Engineer: A lone glutamate sits at the edge of a largely hydrophobic site on CriR, a transcriptional regulator from Enterobacterales. The target sequence is: MTEPLTLLIVEDETLLAEMHAEYIRHIPGFKQIWLAGNLAQARMMIDRFKPGLILLDNYLPDGKGITLLHELMQSRYPGGVVFTTAASDMETVAEAVT

The starting minibinder is: GIRFTERKDKNGNPYLVAQEVDEKGRPLRPNRVFIATPGHTEAAKEIVEAVEKSLKEKEKEKEKEKEKQ

Predicted structure:
């Protein structure tokens, strides 16, 4: 029996976040999906809910998502982060993940 | 399709890079890349595939809106 997965989607476009959630809900094992529209909400929800996975966009109303990625890696957050970015930023983000 | 590439950080820990490619392996949308942190590779692949599908659906909706203008 697989353990249920939990996901926080960090995306400022609400309809897009809901579309992501709809497609992800069809993946077996995802029991709970939360949505955050900005970094401040994301930080609070991560602290409160400890999602097992985080889908994180880089461009948010209150800053760049890479700042949150740095925080999570530095604190050794046990959950996974799937970070979306422009190809031109790939090397910088890859260094942040390491 | 989506190409998943495993890369290693300076400590040897694997992380996942995902990129949409054509049938010859060339990037279709070079301005979008997915990077997953170490230790969650299989779940990350499923998420990336679902997200890519939802983005394609959004692009179809934008094309329909342009035709109405």
């Amino acid at each position: 029996m697989t353990e249920p997965l939990t996901l926080l989607i960090v995306e400022d476009e609400t309809l897009l976040a809901e579309m992501h959630a709809e497609y992800i809900r069809h993946i077996p094992g995802f029991k709970q999906i939360w949505l955050a529209g900005n970094l401040a909400q994301a930080r609070m929800m991560i602290d409160r809910f400890k999602p097992g996975l985080i889908l994180l966009d880089n461009y948010l109303p209150d800053g760049k998502g890479i700042t949150l990625l740095h925080e999570l890696m530095q604190s050794r957050y046990p959950g996974g982060v799937v970070f979306t970015t422009a190809a031109s930023d790939m090397e910088t983000v890859a260094e942040a993940v390491t | 399709g989506i190409r998943f590439t495993e890369r290693k950080d300076k400590n040897g820990n694997p992380y996942l890079v995902a990129q949409e490619v054509d049938e010859k392996g060339r990037p279709l949308r070079p301005n979008r890349v997915f990077i997953a942190t170490p230790g969650h590779t299989e779940a990350a692949k499923e998420i990336v595939e679902a997200v890519e599908k939802s983005l394609k659906e959004k692009e179809k909706e934008k094309e329909k809106e342009k035709e109405k203008q």

How do they meet?

Analyst: All structures and outcomes here are computed, and none has been tested by experiment. The binder's third strand pairs with the target's strand from V81 to T85. Its helix lies across the target's L16, M19, H20 and Y23, and binder K58 forms a salt bridge with that glutamate, E13.

Engineer: What happens with P30→A, A36→I and H40→D in the binder?

Analyst: No predicted change. Aspartate gives up the histidine's packing and its hydrogen bond to the target's P78 backbone, only grazing L5 and L53. Positions 30 and 36 contribute little either way.

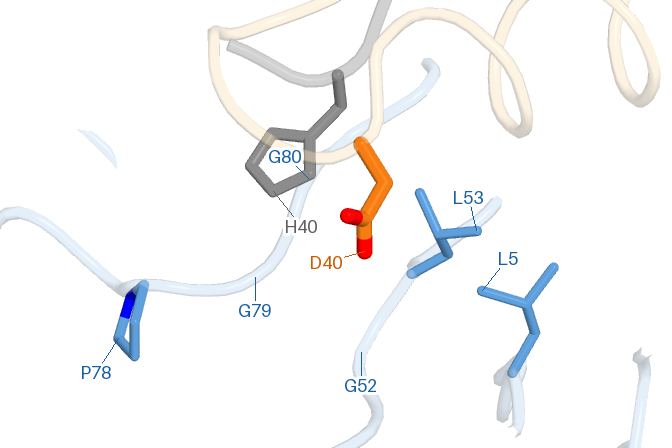
H40→D near target L53 and P78, with the old side chain gray, the new one orange and target residues blue. These views use one predicted model apiece and draw its polar contacts as dashes; the text follows the consensus of the predictions, so the two can differ.

Engineer: And S54→I with L55→I?

Analyst: The prediction stays level. Binder I54 still rests on the target's M19, H20 and Y23 but cannot hydrogen-bond to H20, and I55 drops away from L16 and H20.

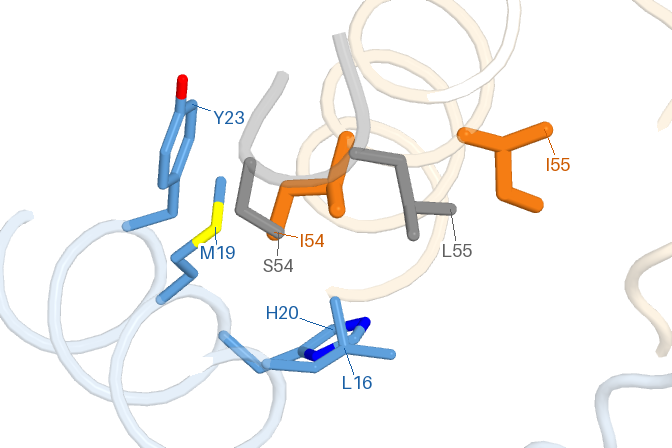
S54→I and L55→I beside target L16, M19, H20 and Y23.

Engineer: How about A36→K, A43→L and E57→D?

Analyst: They make no predicted difference. Binder K36 reaches the target's M73, Y77 and V81, L43 adds L5 and F30, and D57 trades M19 packing for a hydrogen bond to Y23. Meanwhile, binder R32 replaces V33 in the strand pairing, which may offset the additions.

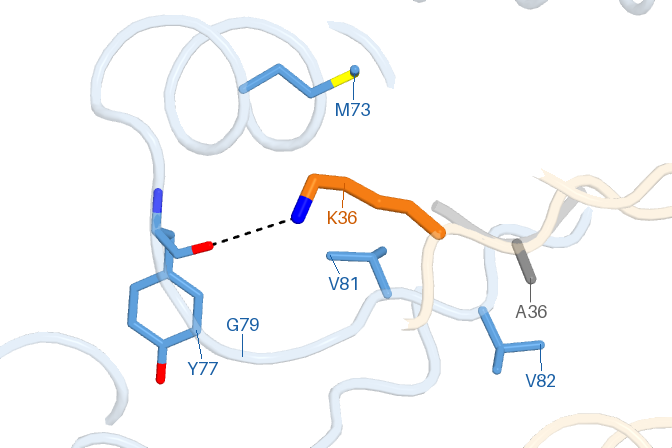
A36→K with target M73, Y77 and V81.

Engineer: What does V33→Y do?

Analyst: It is predicted to be neutral. Like valine, tyrosine makes a backbone hydrogen bond with the target's T85 and leans on A87 and M90, so the ring finds no new partner.

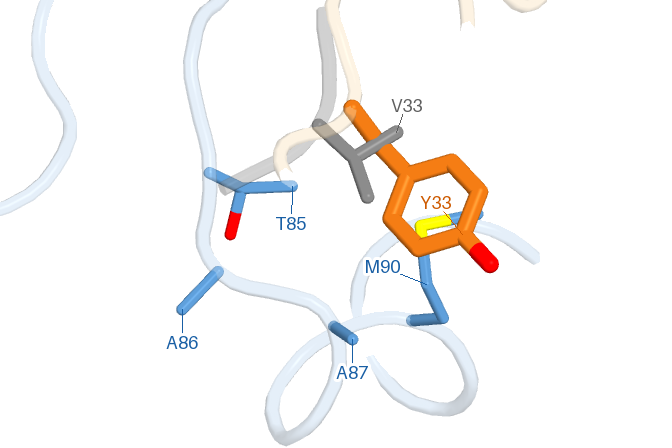
V33→Y against target T85, A87 and M90.

Engineer: And S54→H?

Analyst: Again the prediction holds steady. Histidine keeps the target's M19 and Y23 but loses H20, suggesting that serine's hydrogen bond there is dispensable.

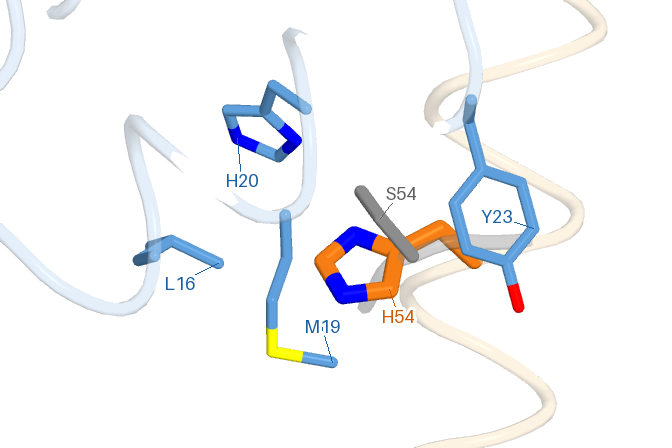
S54→H near target M19, H20 and Y23.

Engineer: What comes of R7→E, E46→A and V51→T?

Analyst: Neither a predicted gain nor a loss. Binder position 7 hardly engages, and alanine at 46 still touches the target's I27. Threonine at 51 keeps H20 but loses the target's L55.

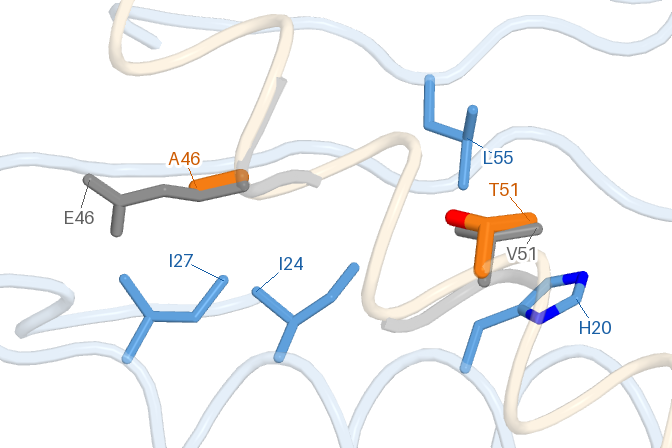
V51→T and E46→A facing target H20, I27 and L55.

Engineer: How does V33→F fare?

Analyst: About the same in the prediction. Phenylalanine leaves the target's A87 and M90 for T84. The strand pairing shifts by a residue, with binder R32 and F34 now bonding to the target's T85 and F83 backbones.

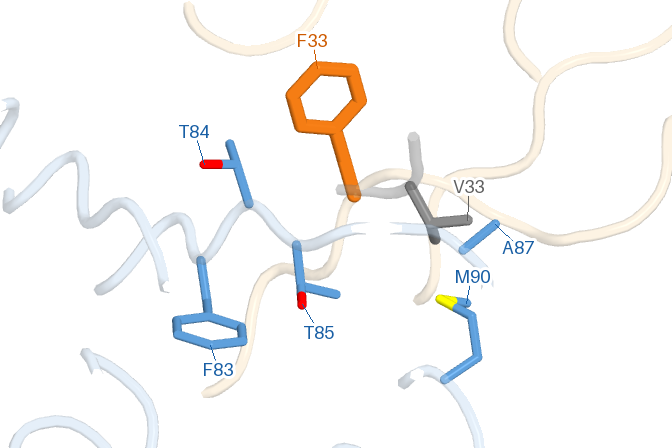
V33→F among target T84, T85, A87 and M90.

Engineer: What about D9→S, V33→I and L55→W?

Analyst: The predicted result is flat. Binder S9 adds the target's V97, and I33 adds packing on T85. Tryptophan covers the same L16 and H20 as leucine, despite its bulk.

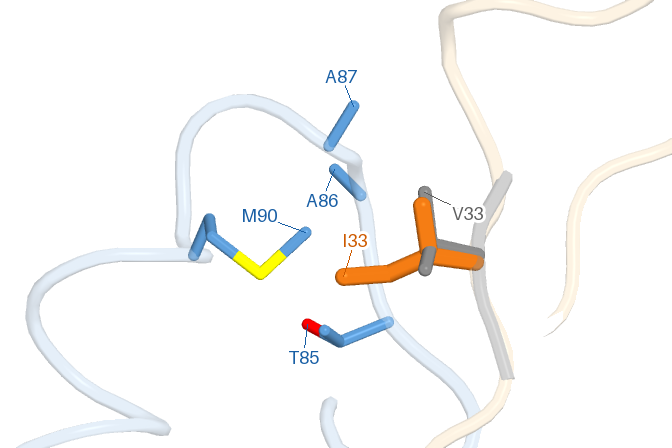
V33→I beside target T85, A87 and M90.

Engineer: And H40→I, S54→L and K58→Q?

Analyst: That step is a predicted loss. Binder I40 keeps only the target's L53, while L54 adds L16 but loses the hydrogen bond to H20. Uncharged Q58 gives up L16 and the E13 salt bridge. Since other changes at 40 and 54 are tolerated, I suspect the bridge, though it isn't isolated.

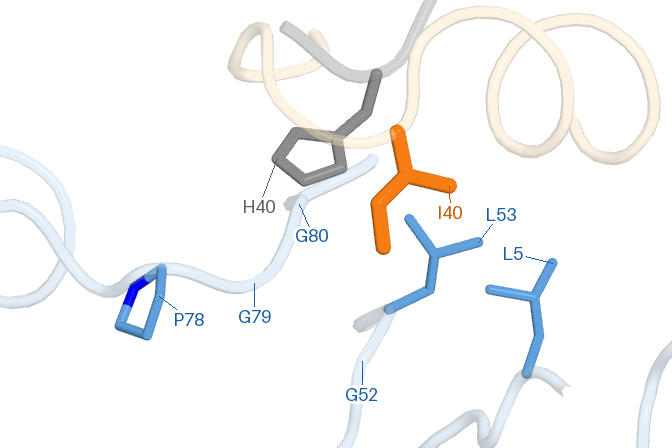
H40→I near target L53, P78, G79 and G80.

Engineer: Where do P30→A, V33→Y and I35→P lead?

Analyst: To a predicted loss. Binder A30 gains a backbone bond with the target's A87, but Y33 loses its pairing with T85, P35 with F83, and T37 with V81. Proline has no backbone NH to donate and probably disrupts the sheet, since both other changes appear in neutral steps.

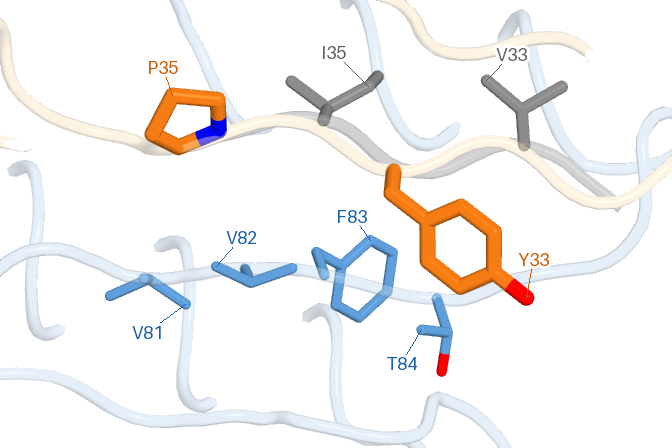
V33→Y and I35→P along target V81 to T84, with the old binder laid onto the new pose.

Engineer: What do N31→Y and K53→R bring?

Analyst: No predicted movement, so the starting design remains the current lead. Binder Y31 settles on the target's A87, which asparagine only brushes, and R53 lies on Y23 just as lysine does.

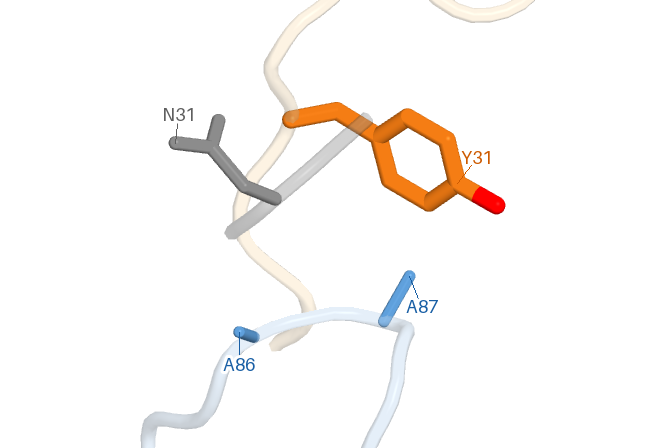
N31→Y next to target A86 and A87.

Engineer: And F34→L?

Analyst: The predicted standing is unchanged. Phenylalanine packs against the target's V82 and T84, whereas the smaller leucine merely skims the strand, at no evident cost.

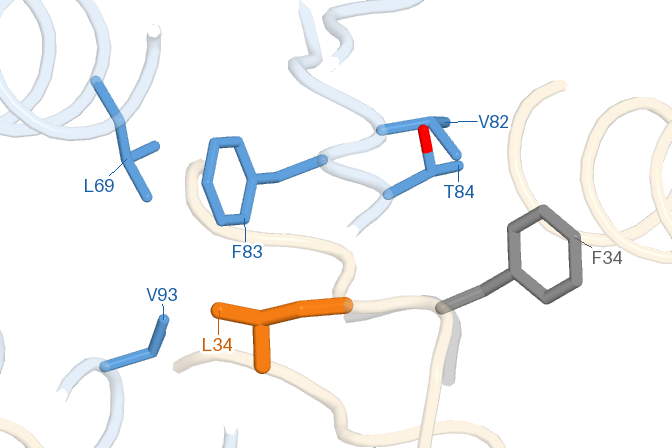
F34→L over target V82, F83 and T84.

Engineer: What about F34→Y?

Analyst: It gives a predicted gain and becomes the current lead. Tyrosine keeps the target's V82 and T84, and binder I35 picks up M90, though some helix contacts fade. The hydroxyl shows no hydrogen bond, so the contacts don't really explain the gain.

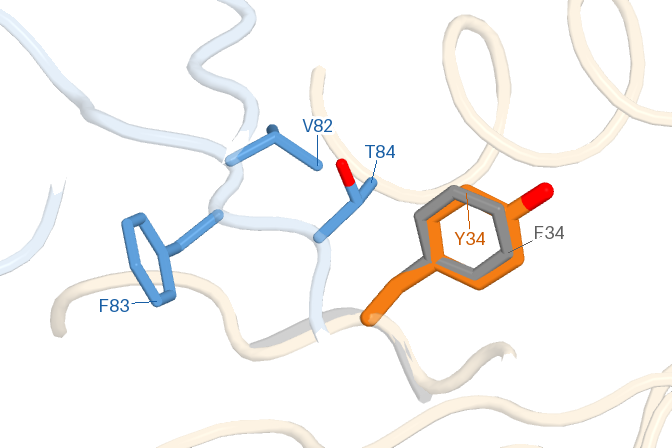
F34→Y over target V82, F83 and T84.

Engineer: From there, how do Y34→E and A44→R do?

Analyst: They bring a large predicted loss, with no reliable placement of the binder. Both original residues lie by the target's hydrophobic V82. Burying charges there would plausibly be costly, but either change could be responsible.

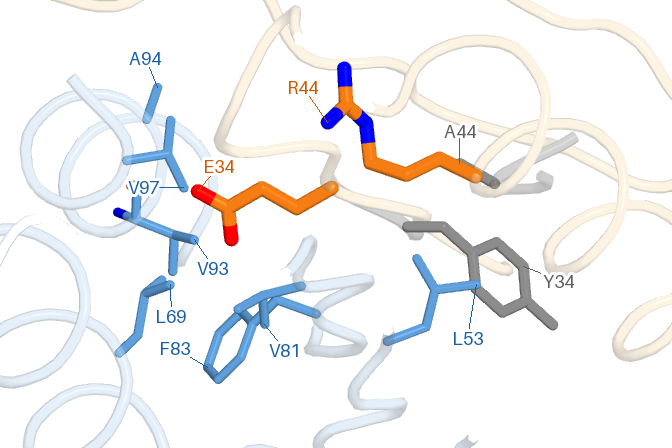
Y34→E and A44→R laid onto the earlier pose, with target L53, V81, F83 and V93.

Engineer: And G39→P with L55→F?

Analyst: A predicted gain, and both join the current lead. Proline packs on the target's P78 and G79, where glycine makes no lasting contact, and may stiffen the binder's loop. Phenylalanine spans the target's L16, H20 and T84, where leucine now reaches only H20. Either could account for it.

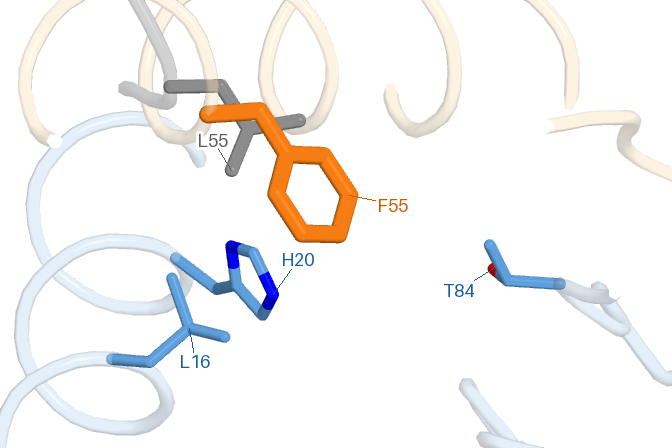
L55→F against target L16, H20 and T84.

Engineer: What does I47→V do?

Analyst: The prediction hardly moves. Valine keeps the target's I24 and F30 but falls short of L7, L55 and V82, so this hydrophobic pocket seems to tolerate a looser fit. Isoleucine stays.

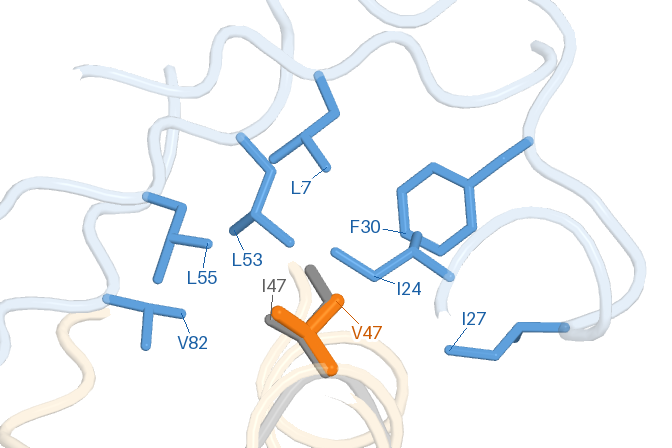
I47→V amid target L7, I24, F30, L55 and V82.

Engineer: How about V51→T, K58→R and E67→A?

Analyst: Together they yield a predicted gain and are carried forward. Arginine keeps the salt bridge with the target's E13 and extends its packing from M19 to L15 and L16. Binder T51 keeps valine's partners, position 67 stays off the interface, and N31 gains a backbone bond with the target's A87. Arginine's reach is a plausible cause, but isn't tested alone.

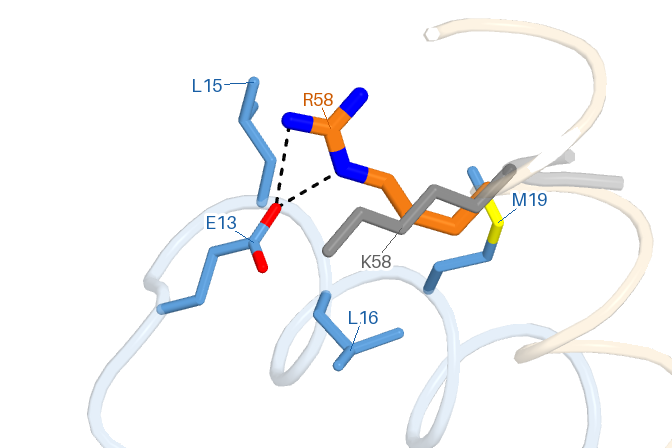
K58→R with target E13, L15, L16 and M19.

Engineer: And K10→H with N31→Q?

Analyst: The pair is a predicted loss. Histidine touches the target's T98 as lysine does. Glutamine keeps the backbone bond with A87 but no longer packs on it, a small difference that explains little.

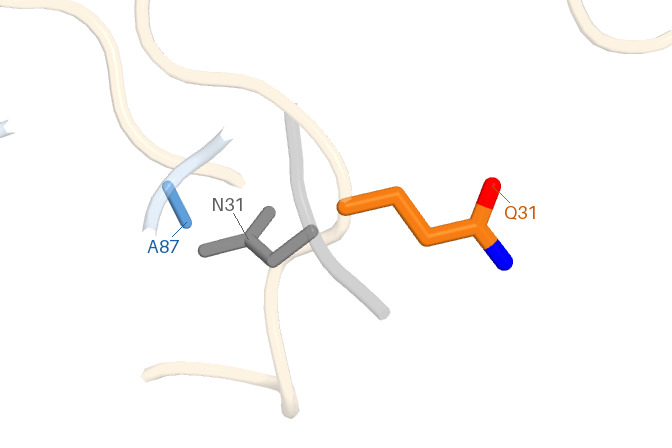
N31→Q beside target A87.

Engineer: Which design comes out best overall?

Analyst: The one carrying F34→Y, G39→P, V51→T, L55→F, K58→R and E67→A, a large predicted gain over the start, with a confidently modelled interface. Its sequence is: GIRFTERKDKNGNPYLVAQEVDEKGRPLRPNRVYIATPPHTEAAKEIVEATEKSFKEREKEKEKEKAKQ

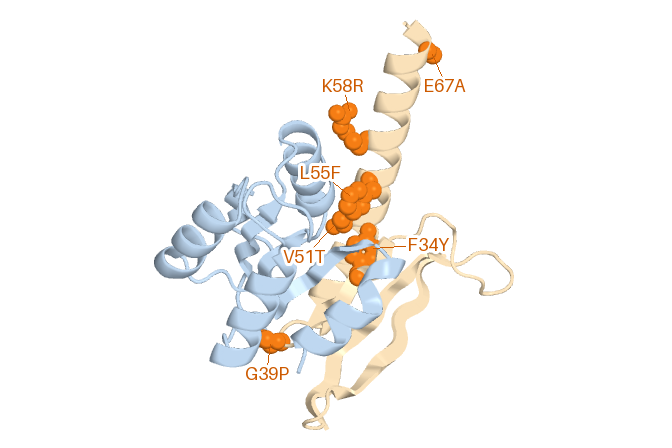
The final complex, with the target pale blue, the binder pale orange and side chains that differ from the start as orange spheres.

Engineer: So what does this target want from a binder?

Analyst: The predictions favor a strand whose backbone, at binder positions 33, 35 and 37, pairs with the target's T85, F83 and V81. Position 33 accepts various hydrophobic side chains, while tyrosine does best of those tried at 34. Along the helix, they favor a hydrophobic residue at 47 for the pocket around the target's I24 and F30, and a long, positive one at 58 for E13. Position 54 is permissive. Arginine at 58, phenylalanine at 55 and proline at 39 feature in the best design, though each arrives with other changes.

With the same caution, the predictions argue against proline in the pairing strand, charges at 34 and 44 near the target's V82, a neutral residue at 58, and histidine at 10 combined with glutamine at 31.